Substitutions in a nanobody directed at the SGIP1 MHD domain

Target, the MHD domain of Pongo abelii SH3-containing GRB2-like protein 3-interacting protein 1 (SGIP1): TLPVAAAFTETVNAYFKGADPSKCIVKITGEMVLSFPAGITRHFANNPSPAALTFRVINFSRLEHVLPNPQLLCCDNTQNDANTKEFWVNMPNLMTHLKKVSEQKPQATYYNVDMLKYQVSAQGIQSTPLNLAVNWRCEPSSTDLRIDYKYNTDAMTTAVALNNVQFLVPIDGGVTKLQAVLPPAVRNAEQQRILWKIPDISQKSENGGVGSLLARFQLSEGPSKPSPLVVQFTSEGSTLSGCDIELVGAGYRFSLIKKRFAAGKYLAD

Starting nanobody (VHH): DVQLQESGGGLVQAGGSLRLSCAASGSNLNFEIRGWWRQAPGKEREFVARILPSGSTKLADSVKGRFTISIDSAENTLALQMNRLKPEDTAVYYCFAADYWLYWGQGTQVTVSS

Folding the sequences together gives this model.
């Protein structure tokens, strides 16, 4: 059997308005990619009628606006199960594509081929892996900022850590002194912003991944007009969709199924 | 509004000890977190220690093993016990507390002579 790898990569975009969870806006997008070992091109050259590559996407019901690769994927119109969807690959088109890519990248050890793009149904703040609430107190000579965060396993298929979490906060109003941050943050006075870095947030974190970031700024040209802060993180080993994949029929095997998600446009104000 | 007042600073020889205290007054004294920062001349403020209502503490690496943060439950005052002081501990020490927003004291000078 020929090895194939699959990867699900999802992006969570969110906007949190103040401390009102009912105003949280969430959009989750994803893609599924198949990866073929570079030796696959020699195999196809030696076997011009290869077995069809057919796969089933599992836990399909949460996917919306699914866009199969129009050059490569076909669907079985007789499928009636809302929670699974079967696809097969146009093998002549795949073989042509892989031959072309192998000539452009002769030193590659594998080739990635985009198969599906999709959106994932979301239910506001329940669907965000890191819940945020923000409050500002803006006065002529000072501004106070409080960011509350909560790690949310209910948004994830499998509980995994959020890695390299960063909170980037732009501050206007002529900051003359950063009076306090708790925990400590990195200040960039030239760009008038501060950055909090948290290596990992998970249930193993202090207080189960629930925490607060507090800052006070002294201003010469206040009051501040708060801008949205930006949060970044990545995570490995889980999806927000619950999607998975299995092969149908013979000829192929999955050597790896990789799952990951990351923050995209992840804002609060 | 909350007012914080530090006391207990002063001059001490290297190797000595000091105990700082922070009293709070105001309308709401139920704090989510309390602690200490310090600022040496010409330097940015540096985190020293904090304590949570649970009793959980965190100290900066530079002071671990030498400083202890505590709350006197009878007086509801924050304390910082500073032992084996070094000249590099010379700074103005500020207490802080948060009941939702941060509050700061005016600071107390600690000077450690060699």
């Amino acid at each position: 059997t020929l090895p194939v790898a699959a990867a699900f990569t999802e992006t969570v975009n969110a906007y949190f308005k103040g401390a009102d969870p009912s105003k949280c806006i969430v959009k989750i997008t994803g893609e599924m990619v198949l990866s073929f070992p570079a030796g696959i091109t020699r195999h196809f050259a030696n076997n011009p009628s290869p077995a069809a590559l057919t796969f089933r996407v599992i836990n399909f019901s949460r996917l919306e606006h699914v866009l199969p690769n129009p050059q490569l994927l076909c669907c079985d119109n007789t499928q009636n199960d809302a929670n699974t969807k079967e696809f097969w690959v146009n093998m002549p088109n795949l073989m042509t594509h892989l031959k072309k890519v192998s000539e452009q990248k002769p030193q590659a050890t594998y080739y990635n081929v985009d198969m599906l793009k999709y959106q994932v149904s979301a239910q506001g703040i329940q669907s965000t892996p890191l819940n945020l609430a923000v409050n500002w107190r803006c006065e002529p000579s000072s501004t106070d900022l409080r960011i509350d965060y909560k790690y949310n396993t209910d948004a994830m298929t499998t509980a995994v850590a959020l890695n390299n979490v960063q909170f980037l906060v732009p501050i206007d109003g002529g900051v003359t002194k950063l009076q306090a941050v708790l925990p400590p943050a990195v200040r960039n006075a030239e760009q008038q912003r501060i950055l909090w870095k948290i290596p990992d947030i998970s249930q193993k974190s202090e207080n189960g991944g629930v925490g607060s970031l507090l800052a006070r700024f002294q201003l010469s040209e206040g009051p501040s007009k708060p801008s949205p802060l930006v949060v970044q993180f990545t995570s490995e080993g889980s999806t927000l969709s619950g999607c998975d994949i299995e092969l149908v029929g013979a000829g192929y095997r999955f050597s790896l199924i990789k799952k990951r998600f990351a923050a995209g446009k992840y804002l609060a104000d | 509004d909350v007012q914080l007042q530090e006391s207990g600073g002063g001059l001490v020889q290297a190797g000595g000890s000091l105990r700082l205290s922070c009293a709070a007054s105001g309308s709401n004294l139920n704090f989510e977190i309390r602690g200490w920062w310090r600022q040496a001349p010409g330097k940015e403020r540096e985190f020293v220690a904090r304590i949570l209502p649970s009793g959980s503490t965190k100290l900066a690496d530079s002071v671990k093993g030498r400083f202890t943060i505590s709350i006197d439950s009878a007086e509801n005052t924050l304390a910082l016990q500073m032992n084996r002081l070094k000249p590099e501990d010379t700074a103005v020490y500020y207490c802080f507390a948060a009941d939702y927003w941060l509050y700061w004291g005016q600071g107390t000078q600690v000077t450690v002579s060699s």

The site comprised target strand residues Asn135 to Arg137, Asp144 to Arg146, Gln179 to Leu182 and Leu214 to Arg216, with Pro184 and Glu206 in loops. The nanobody engaged it through its CDR loops and framework, including salt bridges from Glu32 to target Arg146 and from Arg50 to target Glu206. Numbering runs sequentially along each chain and follows no antibody scheme. All structures and binding effects described here were computed, not measured.

1. Tyr100→Asp + Trp101→Lys was predicted to be strongly deleterious relative to the starting design. In CDR3, Tyr100 had hydrogen-bonded to target Asn135 and rested against Asn135 and Arg146, while its backbone bonded to Arg146. Trp101 had covered target Asn135 to Arg137, Asp144 and Leu145. The variant had no reliable pose, possibly because small or flexible charged groups could not replace the broad aromatic surface.

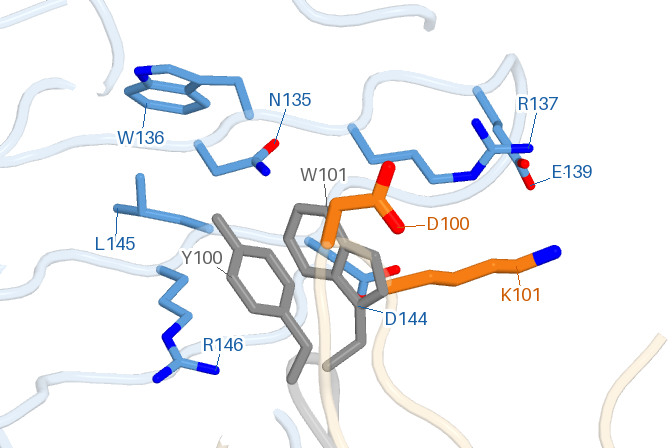
Tyr100→Asp and Trp101→Lys near target Asn135, Arg137 and Arg146, with old side chains gray, new ones orange and target residues blue. Here and below, any dashes link polar atoms that lie close in one sampled model; the text follows the consensus of the predictions, so the two can differ.

2. With Ser56→Arg + Leu102→Phe, the modelled interaction became much weaker. Ser56 in CDR2 had only grazed target Glu206, whereas Leu102 in CDR3 had nestled against target Ala180 and Leu214. No dependable complex emerged. A rigid ring may have fitted that nonpolar patch poorly, although the arginine could also have contributed.

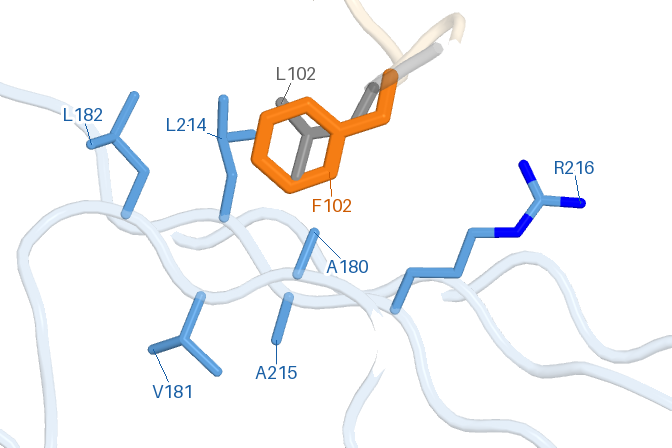
Leu102→Phe beside target Ala180, Leu182 and Leu214.

3. Asn30→Gly + Ser56→Ala was predicted to be beneficial, and the variant became the current lead. Position 30 in CDR1 made no lasting target contact before or after, and Ala56 gave up the serine's marginal approach to Glu206. Nanobody Trp101 now also lay against target Arg146, but the contacts at the substituted positions did not explain the gain.

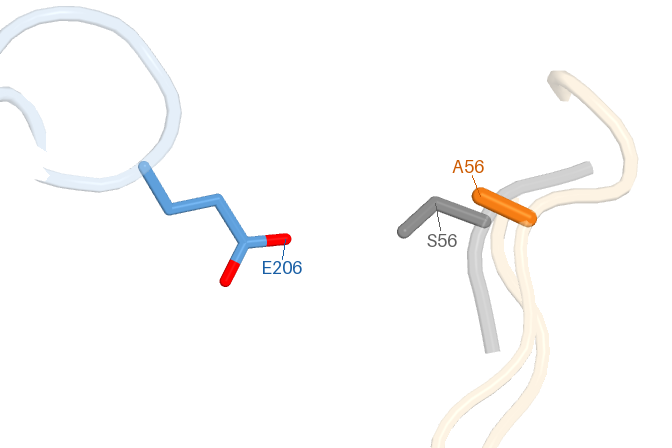
Ser56→Ala and target Glu206.

4. The Glu32→Val + Trp101→Ser variant was predicted to bind far more weakly than the current lead, and could not be placed with confidence. Valine could not form the salt bridge from CDR1 to target Arg146, and serine was too small to span the strands that the indole had covered. Either loss might have sufficed.

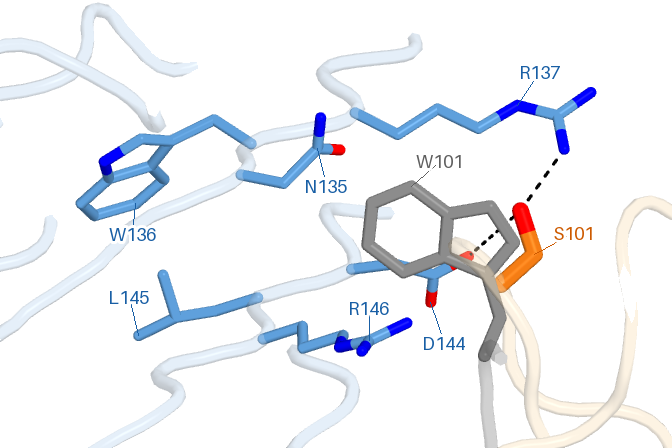
Trp101→Ser against target Asn135 to Arg137 and Asp144 to Arg146.

5. Leu52→Ala + Tyr100→Arg weakened the modelled interaction. Ala52 in CDR2 lost the leucine's faint contact with target Glu206. Arg100 preserved the hydrogen bonds to Asn135 and Arg146 but no longer packed against them, and it placed a positive charge near Arg146, which may have been unfavorable. Elsewhere, nanobody Trp37 replaced Ile33 on target Leu182, and the Asp99 backbone bonded to Arg146.

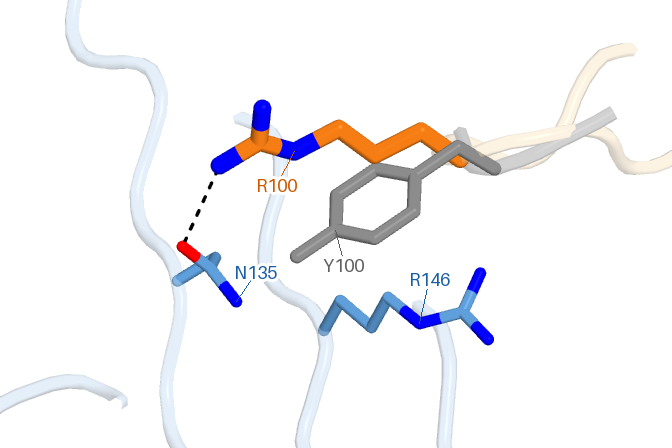
Tyr100→Arg with target Asn135 and Arg146.

6. For Tyr100→Gly + Trp101→Thr, the predicted effect was severely deleterious. Both rings that had lain across the target strands bearing Asn135 and Arg146 were removed, and no credible pose remained. As in rounds 1 and 4, loss of Trp101 was a plausible cause, though it was never tested alone.

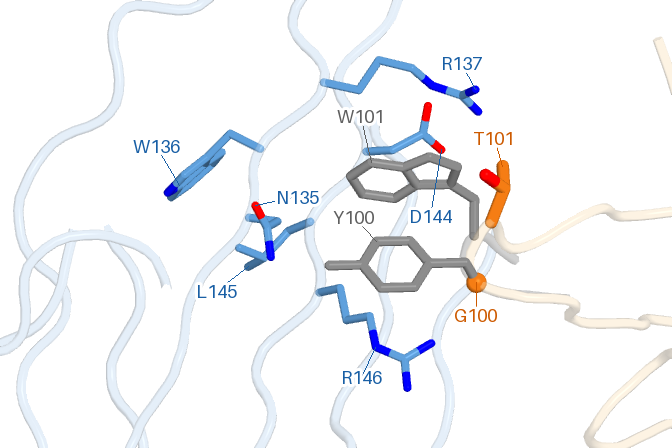
Tyr100→Gly and Trp101→Thr, superimposed on the current lead's pose, near target Asn135, Arg137 and Arg146.

7. Arg50→Lys + Leu102→Lys gave much weaker predicted binding, with no well-defined complex. Lysine retained the charge that CDR2 Arg50 had offered target Glu206, but with shorter reach. In the current lead, Leu102 sat among target Ala180, Val181, Leu182 and Leu214, where burying a charge would probably have been costly.

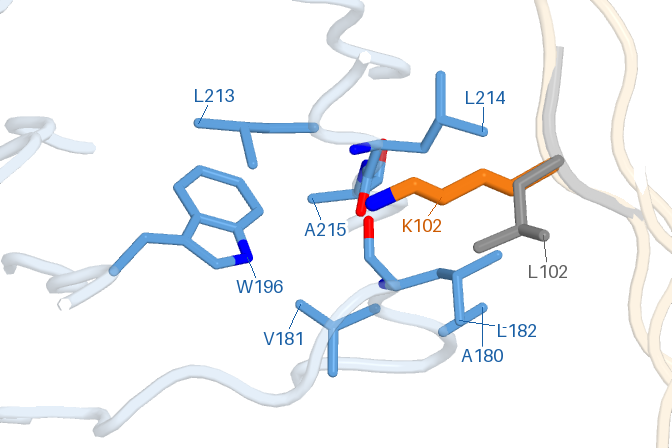
Leu102→Lys, overlaid on the current lead's pose, among target Ala180, Val181, Leu182 and Leu214.

8. After Tyr100→Thr + Leu102→Ile, the modelled interaction was again far weaker, and the binding orientation was uncertain. Threonine lacked the tyrosine's reach over target Asn135 and Arg146, while isoleucine kept position 102 hydrophobic but altered its shape. Both residues branch at the β-carbon, which may have constrained the CDR3 backbone.

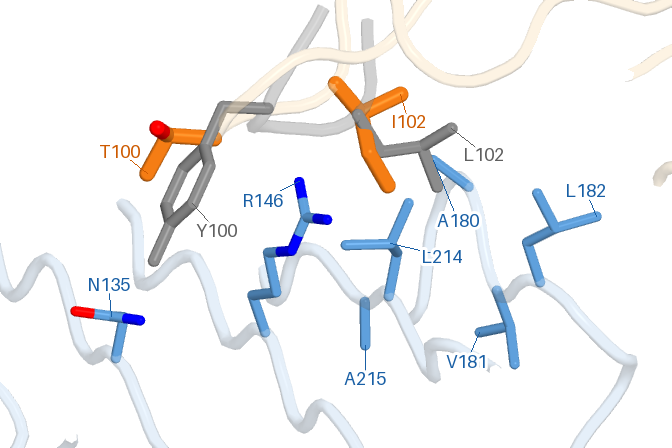
Tyr100→Thr and Leu102→Ile with target Asn135, Arg146, Ala180 and Leu214.

9. Ala98→Asn + Tyr100→Ile was predicted to be highly deleterious and yielded no trustworthy pose. Ala98 in CDR3 had just brushed target Leu214, a poor partner for a polar amide. Isoleucine removed the side-chain hydrogen bond to Asn135 and, like threonine, introduced β-branching at position 100.

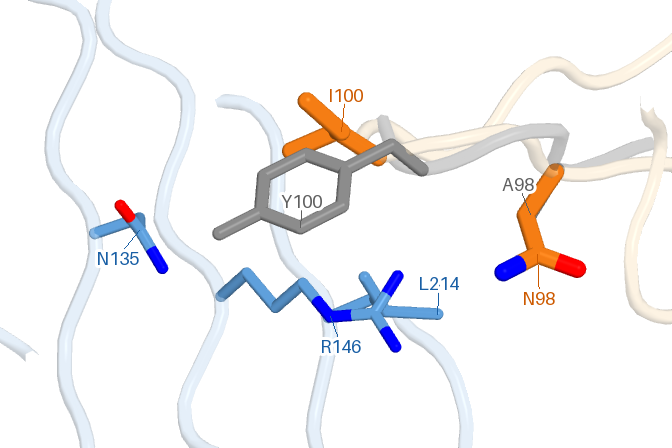
Ala98→Asn and Tyr100→Ile near target Leu214, Asn135 and Arg146.

10. A large drop in predicted binding followed Leu52→Val + Leu102→Phe, for which no convincing complex was obtained. Leu52 had scarcely reached target Glu206. Because Phe102 had now accompanied two different peripheral substitutions with the same result, a mismatch between its ring and the Ala180/Leu214 patch seemed the likelier cause.

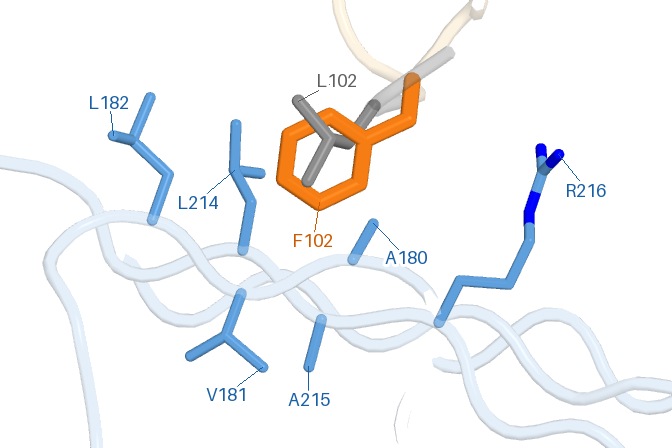
Leu102→Phe facing target Ala180 to Leu182 and Leu214 to Arg216.

11. The Ala98→Val + Leu102→Ile variant was predicted to bind more tightly and became the current lead. Val98 turned a glancing contact with target Leu214 into hydrophobic packing. Ile102 kept Ala180 and Leu182 but released Val181 and Leu214, and framework Phe47 gained contact with target Leu182. Valine may have covered what isoleucine vacated. Since Ile102 was tolerated here, Thr100 became the likelier liability in round 8.

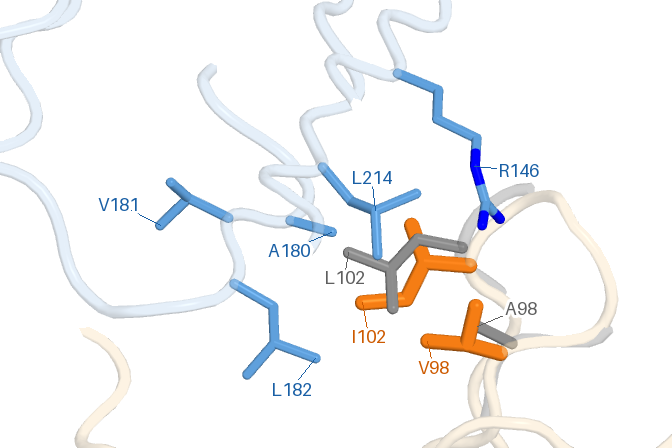
Ala98→Val and Leu102→Ile with target Ala180, Leu182 and Leu214.

12. Phe96→Ile + Tyr100→Lys made the modelled interaction much weaker. Ile96, at the base of CDR3, no longer reached target Leu182. Lys100 still touched Asn135 and kept the backbone bond to Arg146, but lost the hydrogen bond to Asn135 and the packing on Arg146. Framework Phe47 left target Leu182 and Pro184, and Trp37 shifted from Ala180 to Leu182, suggesting that Phe96 had helped organize this hydrophobic cluster.

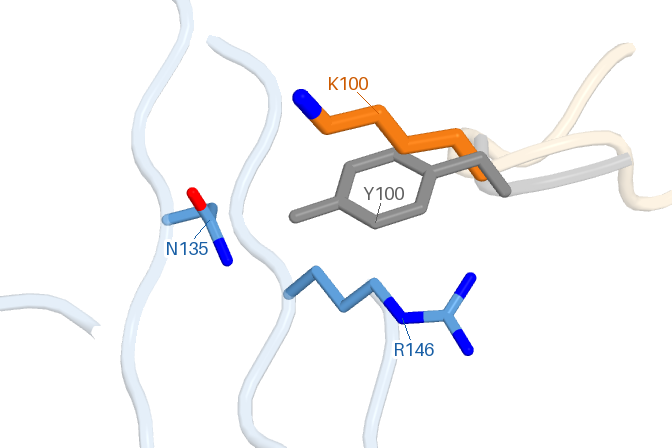
Tyr100→Lys beside target Asn135 and Arg146.

13. Tyr100→Trp + Trp101→Phe was predicted to be markedly deleterious, although both positions remained aromatic. Trp100 kept the packing and backbone bond but not the hydrogen bond to target Asn135, and the smaller Phe101 no longer reached Asn135 or Trp136. Nanobody Ile102 gained target Ala215 and Tyr103 bonded to Arg137, but framework Trp37, Phe47 and Trp104 lost Ala180, Pro184 and Arg216, respectively. Aromatic character alone was apparently insufficient.

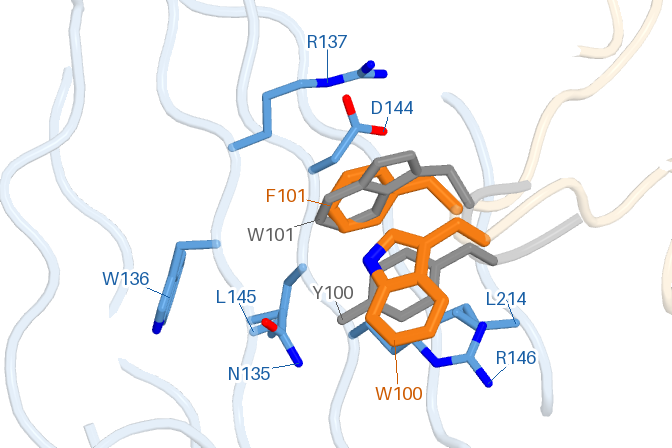
Tyr100→Trp and Trp101→Phe over target Asn135 to Arg137 and Asp144 to Arg146.

14. With Tyr100→Gly + Ile102→Met, the modelled interaction became stronger, and both substitutions were retained. Gly100 kept only the backbone hydrogen bond to target Arg146. Met102 gave up Leu182 but fitted against Ala180, Val181, Leu214 and Ala215, and its backbone bonded to Arg216. Glycine's flexibility may have let the unbranched methionine settle there, though their effects were not separated. The tyrosine was thus dispensable in this setting, pointing to Trp101→Thr as the main problem in round 6.

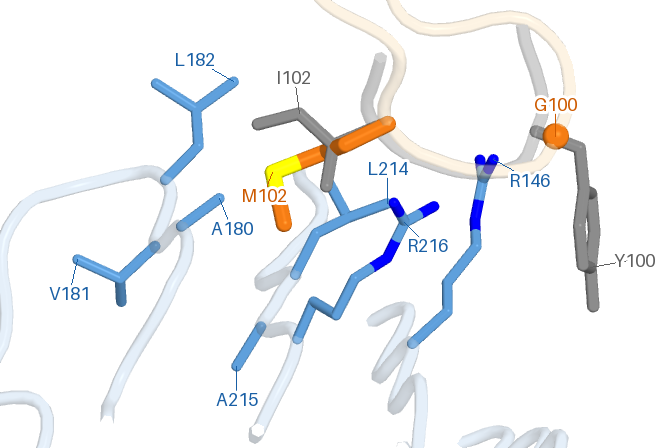
Tyr100→Gly and Ile102→Met with target Arg146, Ala180, Leu214 and Arg216.

The round 14 variant was the best overall, with a confidently modelled interface and far tighter predicted binding than the start. It carried Asn30→Gly + Ser56→Ala + Ala98→Val + Tyr100→Gly + Leu102→Met.

Final nanobody: DVQLQESGGGLVQAGGSLRLSCAASGSNLGFEIRGWWRQAPGKEREFVARILPSGATKLADSVKGRFTISIDSAENTLALQMNRLKPEDTAVYYCFAVDGWMYWGQGTQVTVSS

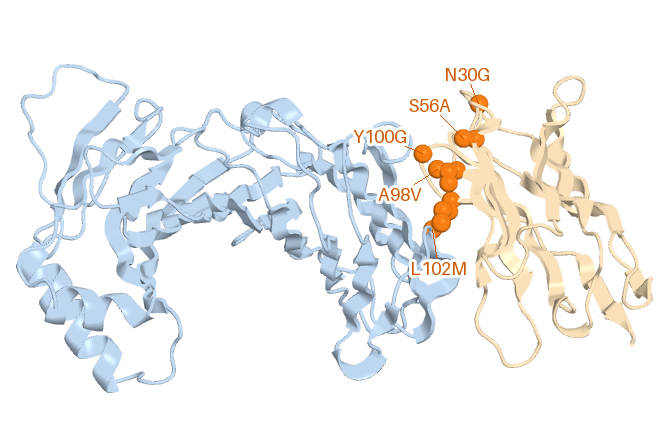
The final complex, with the target pale blue, the nanobody pale orange and side chains differing from the start as orange spheres.

The predictions favored a binder with tryptophan at position 101, spanning target Asn135 to Arg137 and Asp144 to Arg146; every variant lacking it fared far worse, though always with a second substitution. Around target Ala180 and Leu214 they favored aliphatic side chains, with Val98 and Met102 in the best design, and disfavored Asn98, Phe102 and Lys102 in the pairs tried. Position 100 kept its backbone bond to Arg146 in every well-defined pose and accepted tyrosine or, alongside Met102, glycine; charged, β-branched and tryptophan replacements appeared only in variants predicted to bind more weakly. The best model also preserved nanobody Ile33, Trp37, Phe47, Phe96 and Trp104 over target Gln179 to Pro184, together with the salt bridges from Glu32 to target Arg146 and from Arg50 to target Glu206.